# Editing a nanobody against a response regulator receiver protein

The target was a response regulator receiver protein from Thermodesulfobacteriota.

Target sequence: MTIHVLLVDDEVDFVQTLAERLRIRGMTVDTAHDGEHALQIVNDCGASVMVLDLRLPGMDGLEVLRHVRKQCPRMQVIMLTGHGGRKDEDSARVIGAYEYLNKPVDISQLSEVIAAAAEEAALQGAE

Starting nanobody, numbered sequentially rather than by an antibody scheme: DVQLVESGGGLVQPGGSLRLSCAASESGVRLGRMAWYRQGPGEQRELVAVINSPGSTYYADSVKGRFTISRDNAKNMVYLLMSNLRPEDTAVYYCNRGLGGPWGQGTQVTVSS

The two are predicted to dock like this:
Amino acid sequence: MTIHVLLVDDEVDFVQTLAERLRIRGMTVDTAHDGEHALQIVNDCGASVMVLDLRLPGMDGLEVLRHVRKQCPRMQVIMLTGHGGRKDEDSARVIGAYEYLNKPVDISQLSEVIAAAAEEAALQGAE
Amino acid sequence: DVQLVESGGGLVQPGGSLRLSCAASESGVRLGRMAWYRQGPGEQRELVAVINSPGSTYYADSVKGRFTISRDNAKNMVYLLMSNLRPEDTAVYYCNRGLGGPWGQGTQVTVSS
Repeated sequence: MTIHVLLVDDEVDFVQTLAERLRIRGMTVDTAHDGEHALQIVNDCGASVMVLDLRLPGMDGLEVLRHVRKQCPRMQVIMLTGHGGRKDEDSARVIGAYEYLNKPVDISQLSEVIAAAAEEAALQGAE
Repeated sequence: DVQLVESGGGLVQPGGSLRLSCAASESGVRLGRMAWYRQGPGEQRELVAVINSPGSTYYADSVKGRFTISRDNAKNMVYLLMSNLRPEDTAVYYCNRGLGGPWGQGTQVTVSS
């Protein structure tokens, strides 16, 4: 019913603004500003969708993606970054990211991608 | 997991075309995100193309512009249209949800003069 999103990005103002916009659209949103905190939140596999920046302090976004794919394989990860190149997109796709988007992104477009990812998470959990 | 069946492979000359098909073996199963992979002789399986909902696509550089992934929701089918085929496209092709689940038998594509 309610989509639970984990938003991971080190740009605090961007994260706060995006989280508010998603919450207005009816989503439950948790936030993290680095990879270690993100993985602490992921530990219970409660979120169905993660929106993940490629460049994070310490553990980079691809490393976070790898951990999520192992620990919570049903969680769908959307890369959303302003700093990636073609090699980063290729790596993310191979690891299993649901989608790869560049900033800036239209909130309506992002919301549609999140909803599609949540549906995919539910399909994979239907056992 | 959903059991997937690949078909449509064959022998073609360089420059030729083939359309591969991917279907669930069980009726009523909704296909979500789908991907095509291929594995050449002695090589590791590699990602070729992805289609997700609402229909966005991704292609490996080696096939971009030549291959097209598509879906037909009414038939619950996913396709890979391969055009301008080259000998290096020779491989067994597999469809999969991209989560490392069970692989089907695949369909052989051979491109040779």

Nothing was measured in a laboratory: the structures were predicted, and each effect was judged by the model's interface score.

1. The first design combined R33N in CDR1 with L99Y in CDR3. Arg33 had rested against target Tyr98 and made a backbone hydrogen bond with Glu120, while Leu99 had touched target Gln124. The pair was far inferior by the score, so the starting nanobody remained the incumbent. The model found no reliable binding arrangement, and neither edit could be blamed alone.

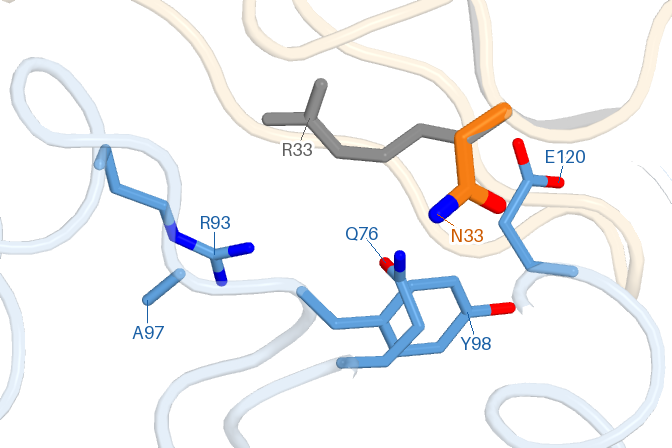
R33N near target Tyr98 and Glu120, with the old side chain gray, the new one orange and target residues blue. These views use one predicted model apiece and draw its polar contacts as dashes; the discussion ignores those that don't recur across predictions.

2. G98F added an aromatic ring to a CDR3 glycine that had only grazed target Arg69. The score was essentially unchanged, and the edit was not kept. Phe98 lay against target Gly96, and binder Arg33 gained hydrogen bonds to the target backbone at Gly96 and Ala97. Losses elsewhere, including the bond from binder Ser56 to target Glu99, may have offset these gains.

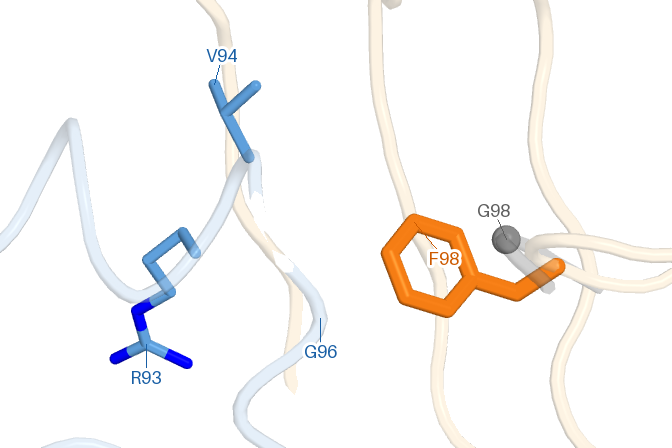
G98F with target Arg93, Val94 and Gly96.

3. S56Y replaced a CDR2 serine that hydrogen-bonded to target Glu99. By the model, this design was much less likely to bind than the incumbent. It could not be placed with confidence, suggesting that tyrosine's distant hydroxyl could not stand in for serine's.

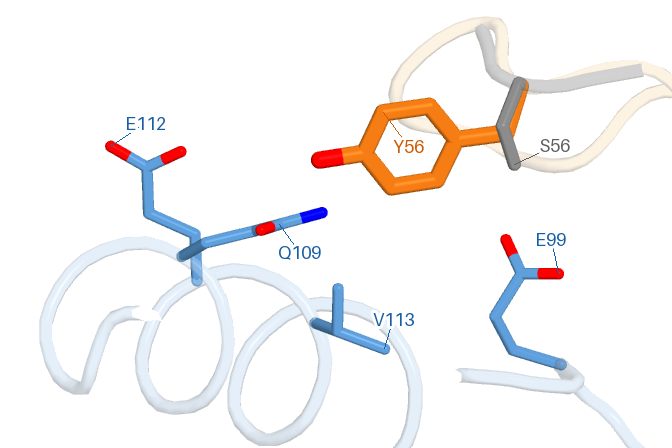
S56Y with target Glu99, Gln109, Glu112 and Val113.

4. L99W enlarged the CDR3 leucine that touched target Gln124. The design was superior by the score and became the incumbent. Trp99 packed against target Arg69 and Ile95, where its broad indole ring probably covered more surface than leucine could.

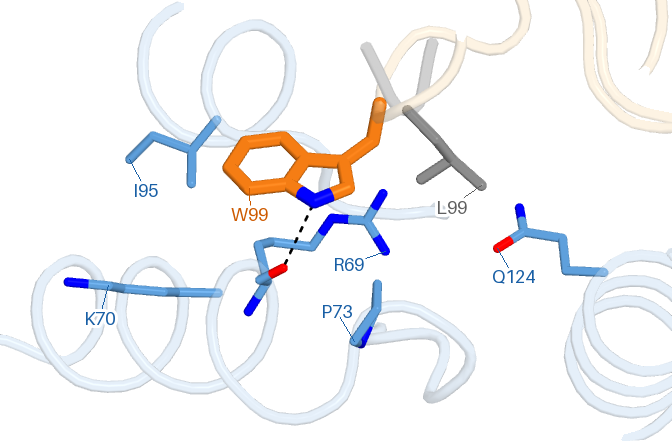
L99W with target Arg69, Ile95 and Gln124.

5. R97N altered a CDR3 arginine that, in the new incumbent, formed a salt bridge with target Glu127. The edit was expected to reduce affinity sharply and was dropped. No dependable complex emerged, plausibly because asparagine lacked both the charge and the reach to pair with the glutamate.

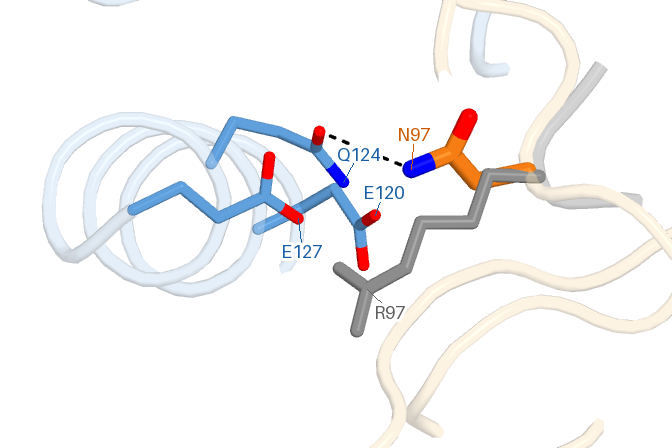
R97N with target Glu120, Gln124 and Glu127.

6. R33Y exchanged the CDR1 arginine that made a backbone hydrogen bond with target Glu120. The result was far inferior to the incumbent by the score. Its placement was uncertain, and a rigid, neutral ring may have suited this partly acidic surface less well than a flexible cation.

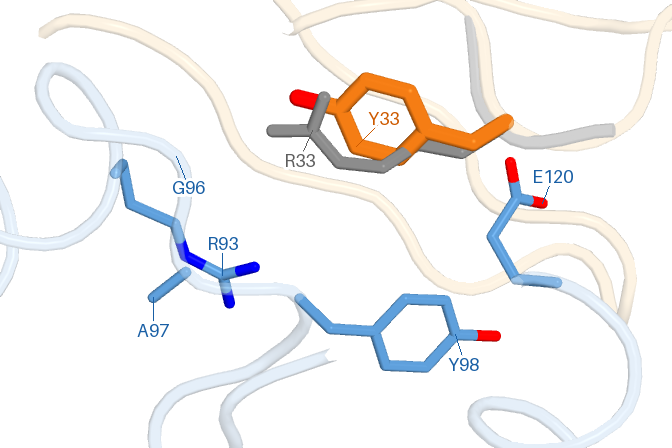
R33Y with target Gly96, Ala97, Tyr98 and Glu120.

7. G98F was tried again, now beside Trp99, where Gly98 had no consistent target contact. The model rated the design less likely to bind, and the incumbent stood. Phe98 again met target Gly96, but binder Leu47 lost target Arg93, and binder Tyr58 lost its packing against Glu89 and its hydrogen bond to Asp90. In this setting the ring apparently cost more than it contributed.

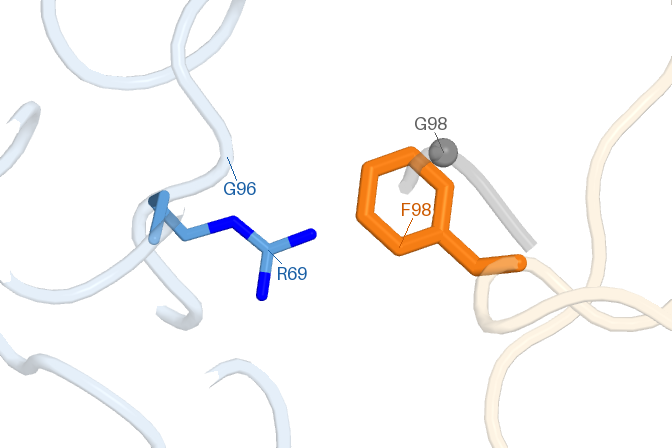
G98F with target Arg69 and Gly96.

8. Y58D replaced a CDR2 tyrosine that lay against target Glu89, Asp90 and Arg93 and hydrogen-bonded to Asp90. A large reduction in affinity was expected, and the edit was discarded. The model settled on no convincing complex, probably because the ring and its hydroxyl had given way to a negative charge beside acidic residues.

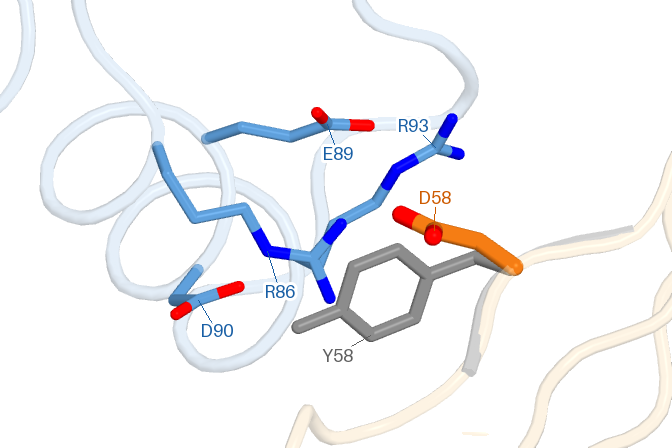
Y58D with target Arg86, Glu89, Asp90 and Arg93.

9. N52F changed a CDR2 asparagine that touched target Tyr98 and hydrogen-bonded to its backbone. By the score, the design was greatly inferior to the incumbent. No trustworthy arrangement was found. Phenylalanine's side chain could not supply that bond, and its bulk may also have crowded the site.

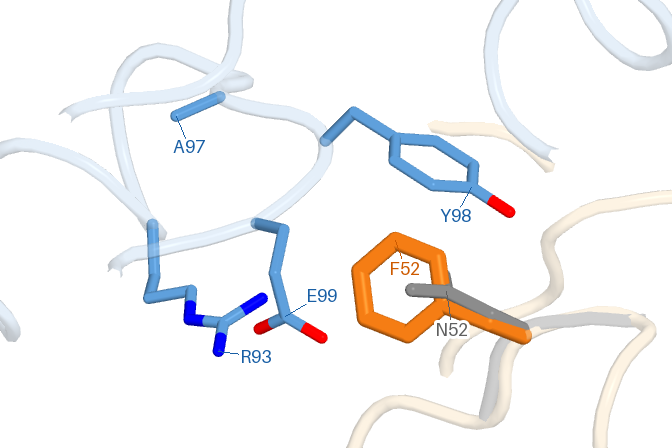
N52F with target Ala97, Tyr98 and Glu99.

10. S56G removed the binder side chain that hydrogen-bonded to target Glu99. The model judged binding much less likely, so serine stayed. As with tyrosine here, the nanobody had no well-defined position, which suggested a need for a short hydrogen-bonding group rather than small size alone.

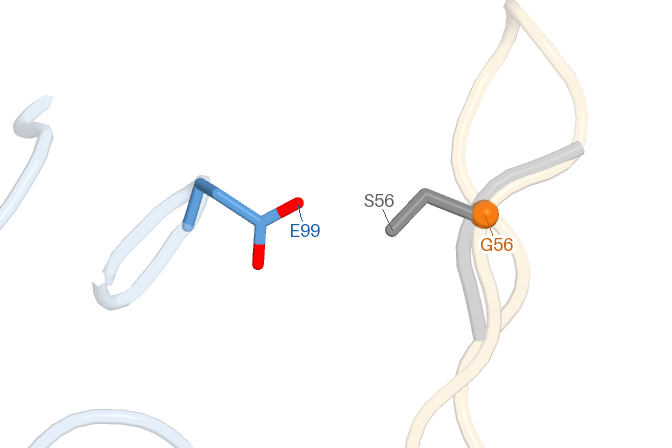
S56G with target Glu99.

11. Y58F removed only the hydroxyl of binder Tyr58, which had packed among target Glu89, Asp90 and Arg93 and hydrogen-bonded to Asp90. The design was far inferior by the score and was set aside. Phe58 still touched Asp90 and Arg93, but the hydrogen bond and the Glu89 contact were gone. The hydroxyl therefore seemed to supply much of tyrosine's value.

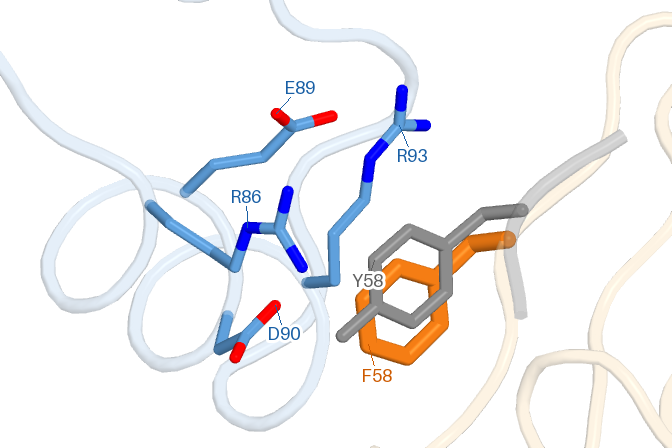
Y58F with target Glu89, Asp90 and Arg93.

12. Y58I put a branched aliphatic residue in place of the same tyrosine, against target Glu89, Asp90 and Arg93. It was expected to reduce affinity greatly relative to the incumbent. The complex could not be modelled reliably, consistent with a charged patch that favored both ring and hydroxyl.

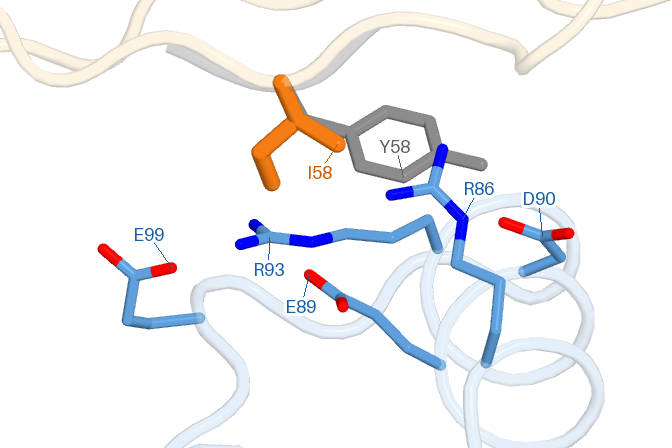
Y58I with target Arg86, Glu89, Asp90 and Arg93.

13. S53Y enlarged a CDR2 serine that lightly brushed target Tyr98 and Glu120. Binding became far less likely by the model, and the incumbent was retained. Tyr53 made a backbone hydrogen bond with target Tyr98, but binder Pro54 lost contact with target Ala116. The large ring may have displaced its own loop.

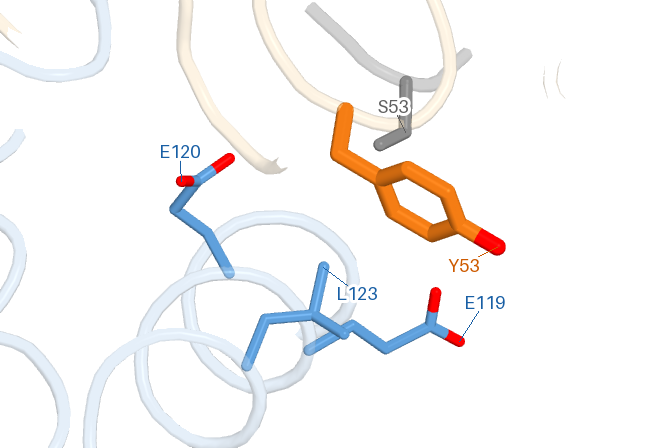
S53Y with target Glu119, Glu120 and Leu123.

14. R97Y substituted tyrosine for the binder arginine paired with target Glu127. This design was far inferior to the incumbent by the score. It yielded no confident complex, suggesting that a large polar residue was no replacement for a positive charge.

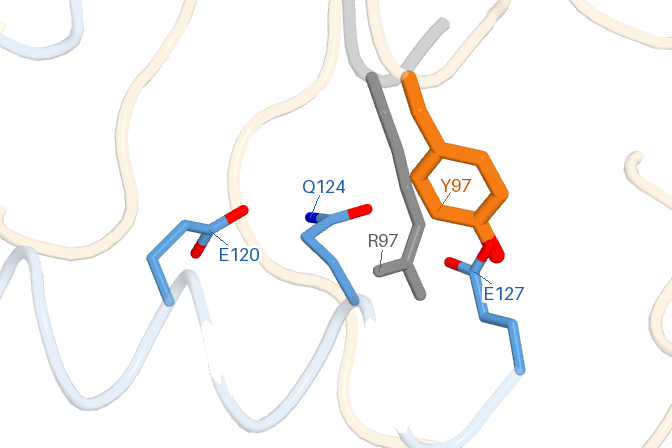
R97Y with target Glu120, Gln124 and Glu127.

15. R97H placed histidine at the same salt bridge to target Glu127. The edit was expected to reduce affinity, though less severely than asparagine or tyrosine, and was not kept. His97 only skimmed target Glu120, probably being too short and too seldom charged to maintain the bridge.

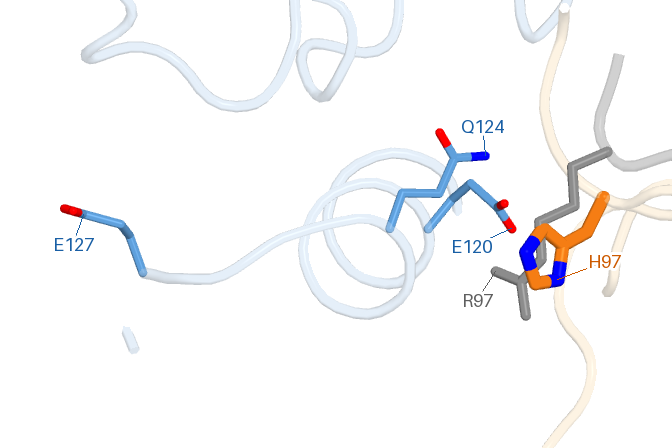
R97H with target Glu120, Gln124 and Glu127.

16. P54L in CDR2 was combined with G98F. Pro54 had rested on target Ala116, while Gly98 had no lasting contact. The pair was superior by the score and joined L99W in the incumbent. The nanobody shifted, with Leu54 reaching target Val113 as well as Ala116, and Phe98 meeting Gly96. Binder Arg33 gained hydrogen bonds to target Gln76 and the Gly96 backbone, while binder Leu47 left Arg93 and Val94. Leucine plausibly filled the nonpolar patch better, but it was never tested alone and may have depended on Phe98.

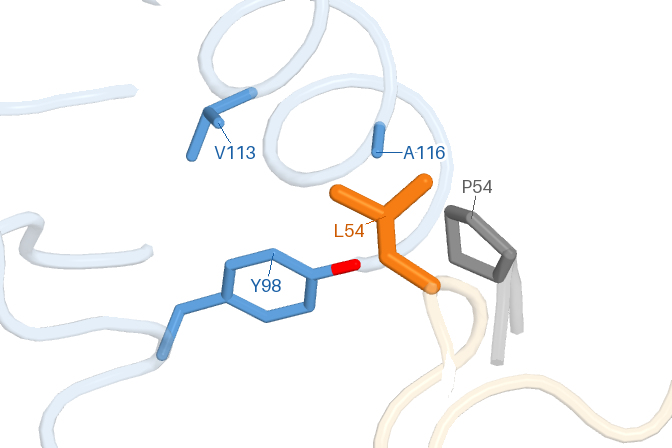
P54L with target Tyr98, Val113 and Ala116.

17. G101T changed a CDR3 glycine with no persistent target contact. The edit was expected to enhance affinity greatly, and this design became the incumbent. Thr101 made no regular contact either. Binder Leu47 regained target Arg93 and Val94, and binder Asp1 no longer sat near the like-charged Glu127. However, binder Arg30 lost its salt bridge to target Glu119, and binder Arg33 came close to target Arg69. These mixed changes did not explain so large a gain, although threonine may have stiffened the loop.

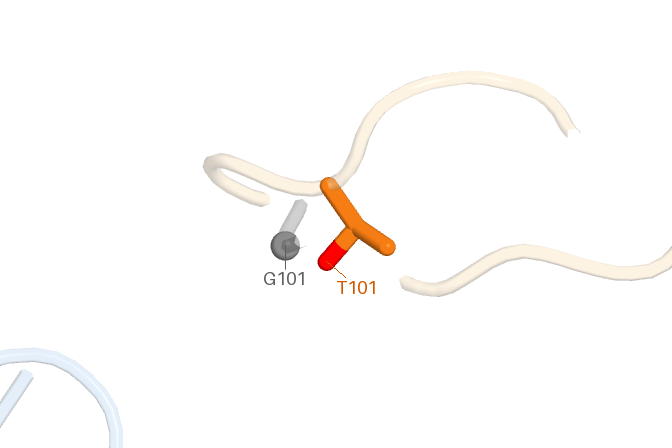
G101T, with no target residue near enough to be drawn.

18. S53V replaced the binder serine that now hydrogen-bonded to target Tyr98. The design was about level with the incumbent by the score and was not adopted. Val53 made only glancing contact with target Tyr98 and Ala116. Taken with S53Y, this suggested that modest size mattered more here than the hydrogen bond.

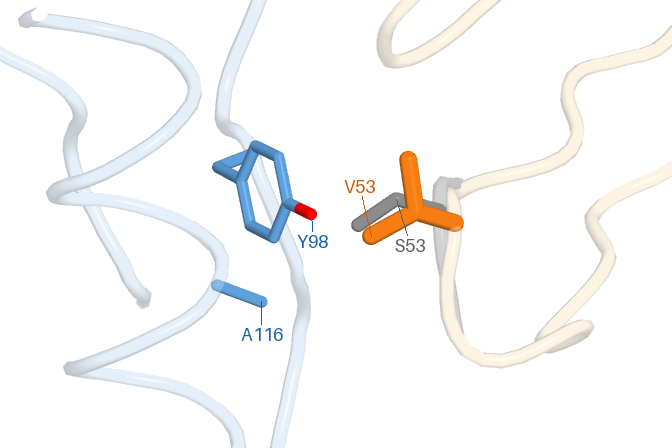
S53V with target Tyr98 and Ala116.

The best design overall was design 17, carrying P54L, G98F, L99W and G101T. It was far superior to the start by the score, and its interface was predicted with confidence.

Final sequence: DVQLVESGGGLVQPGGSLRLSCAASESGVRLGRMAWYRQGPGEQRELVAVINSLGSTYYADSVKGRFTISRDNAKNMVYLLMSNLRPEDTAVYYCNRFWGTPWGQGTQVTVSS

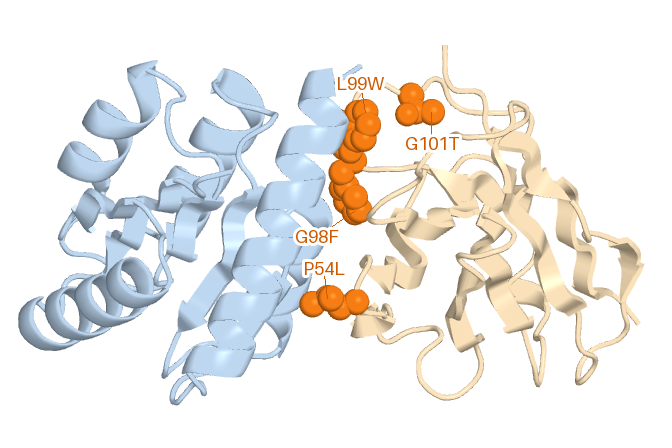
The final complex, with the target pale blue, the binder pale orange and the side chains that differ from the start as orange spheres.

Against this target, the predictions favored a binder that met acidic residues with well-matched polar partners: Ser56 for target Glu99, Tyr58 with its hydroxyl for Asp90, and Arg97 for Glu127. They also favored keeping binder Arg33 and Asn52, which hydrogen-bonded along the target stretch from Gly96 to Glu99.

Around those positions, the model preferred added packing. Binder Leu54 lay on the target helix at Glu112, Val113 and Ala116, accompanied by Phe98 on target Gly96. Tryptophan suited binder position 99, although its target partners changed, ending as Glu120, Leu123, Gln124 and Glu127. Threonine was favored at binder position 101 without direct contact. The predictions argued against aromatic bulk at binder positions 33, 52, 53 and 56, against losing the hydroxyl at 56 or 58 or the charge at 97, and gave no support to adding Phe98 by itself.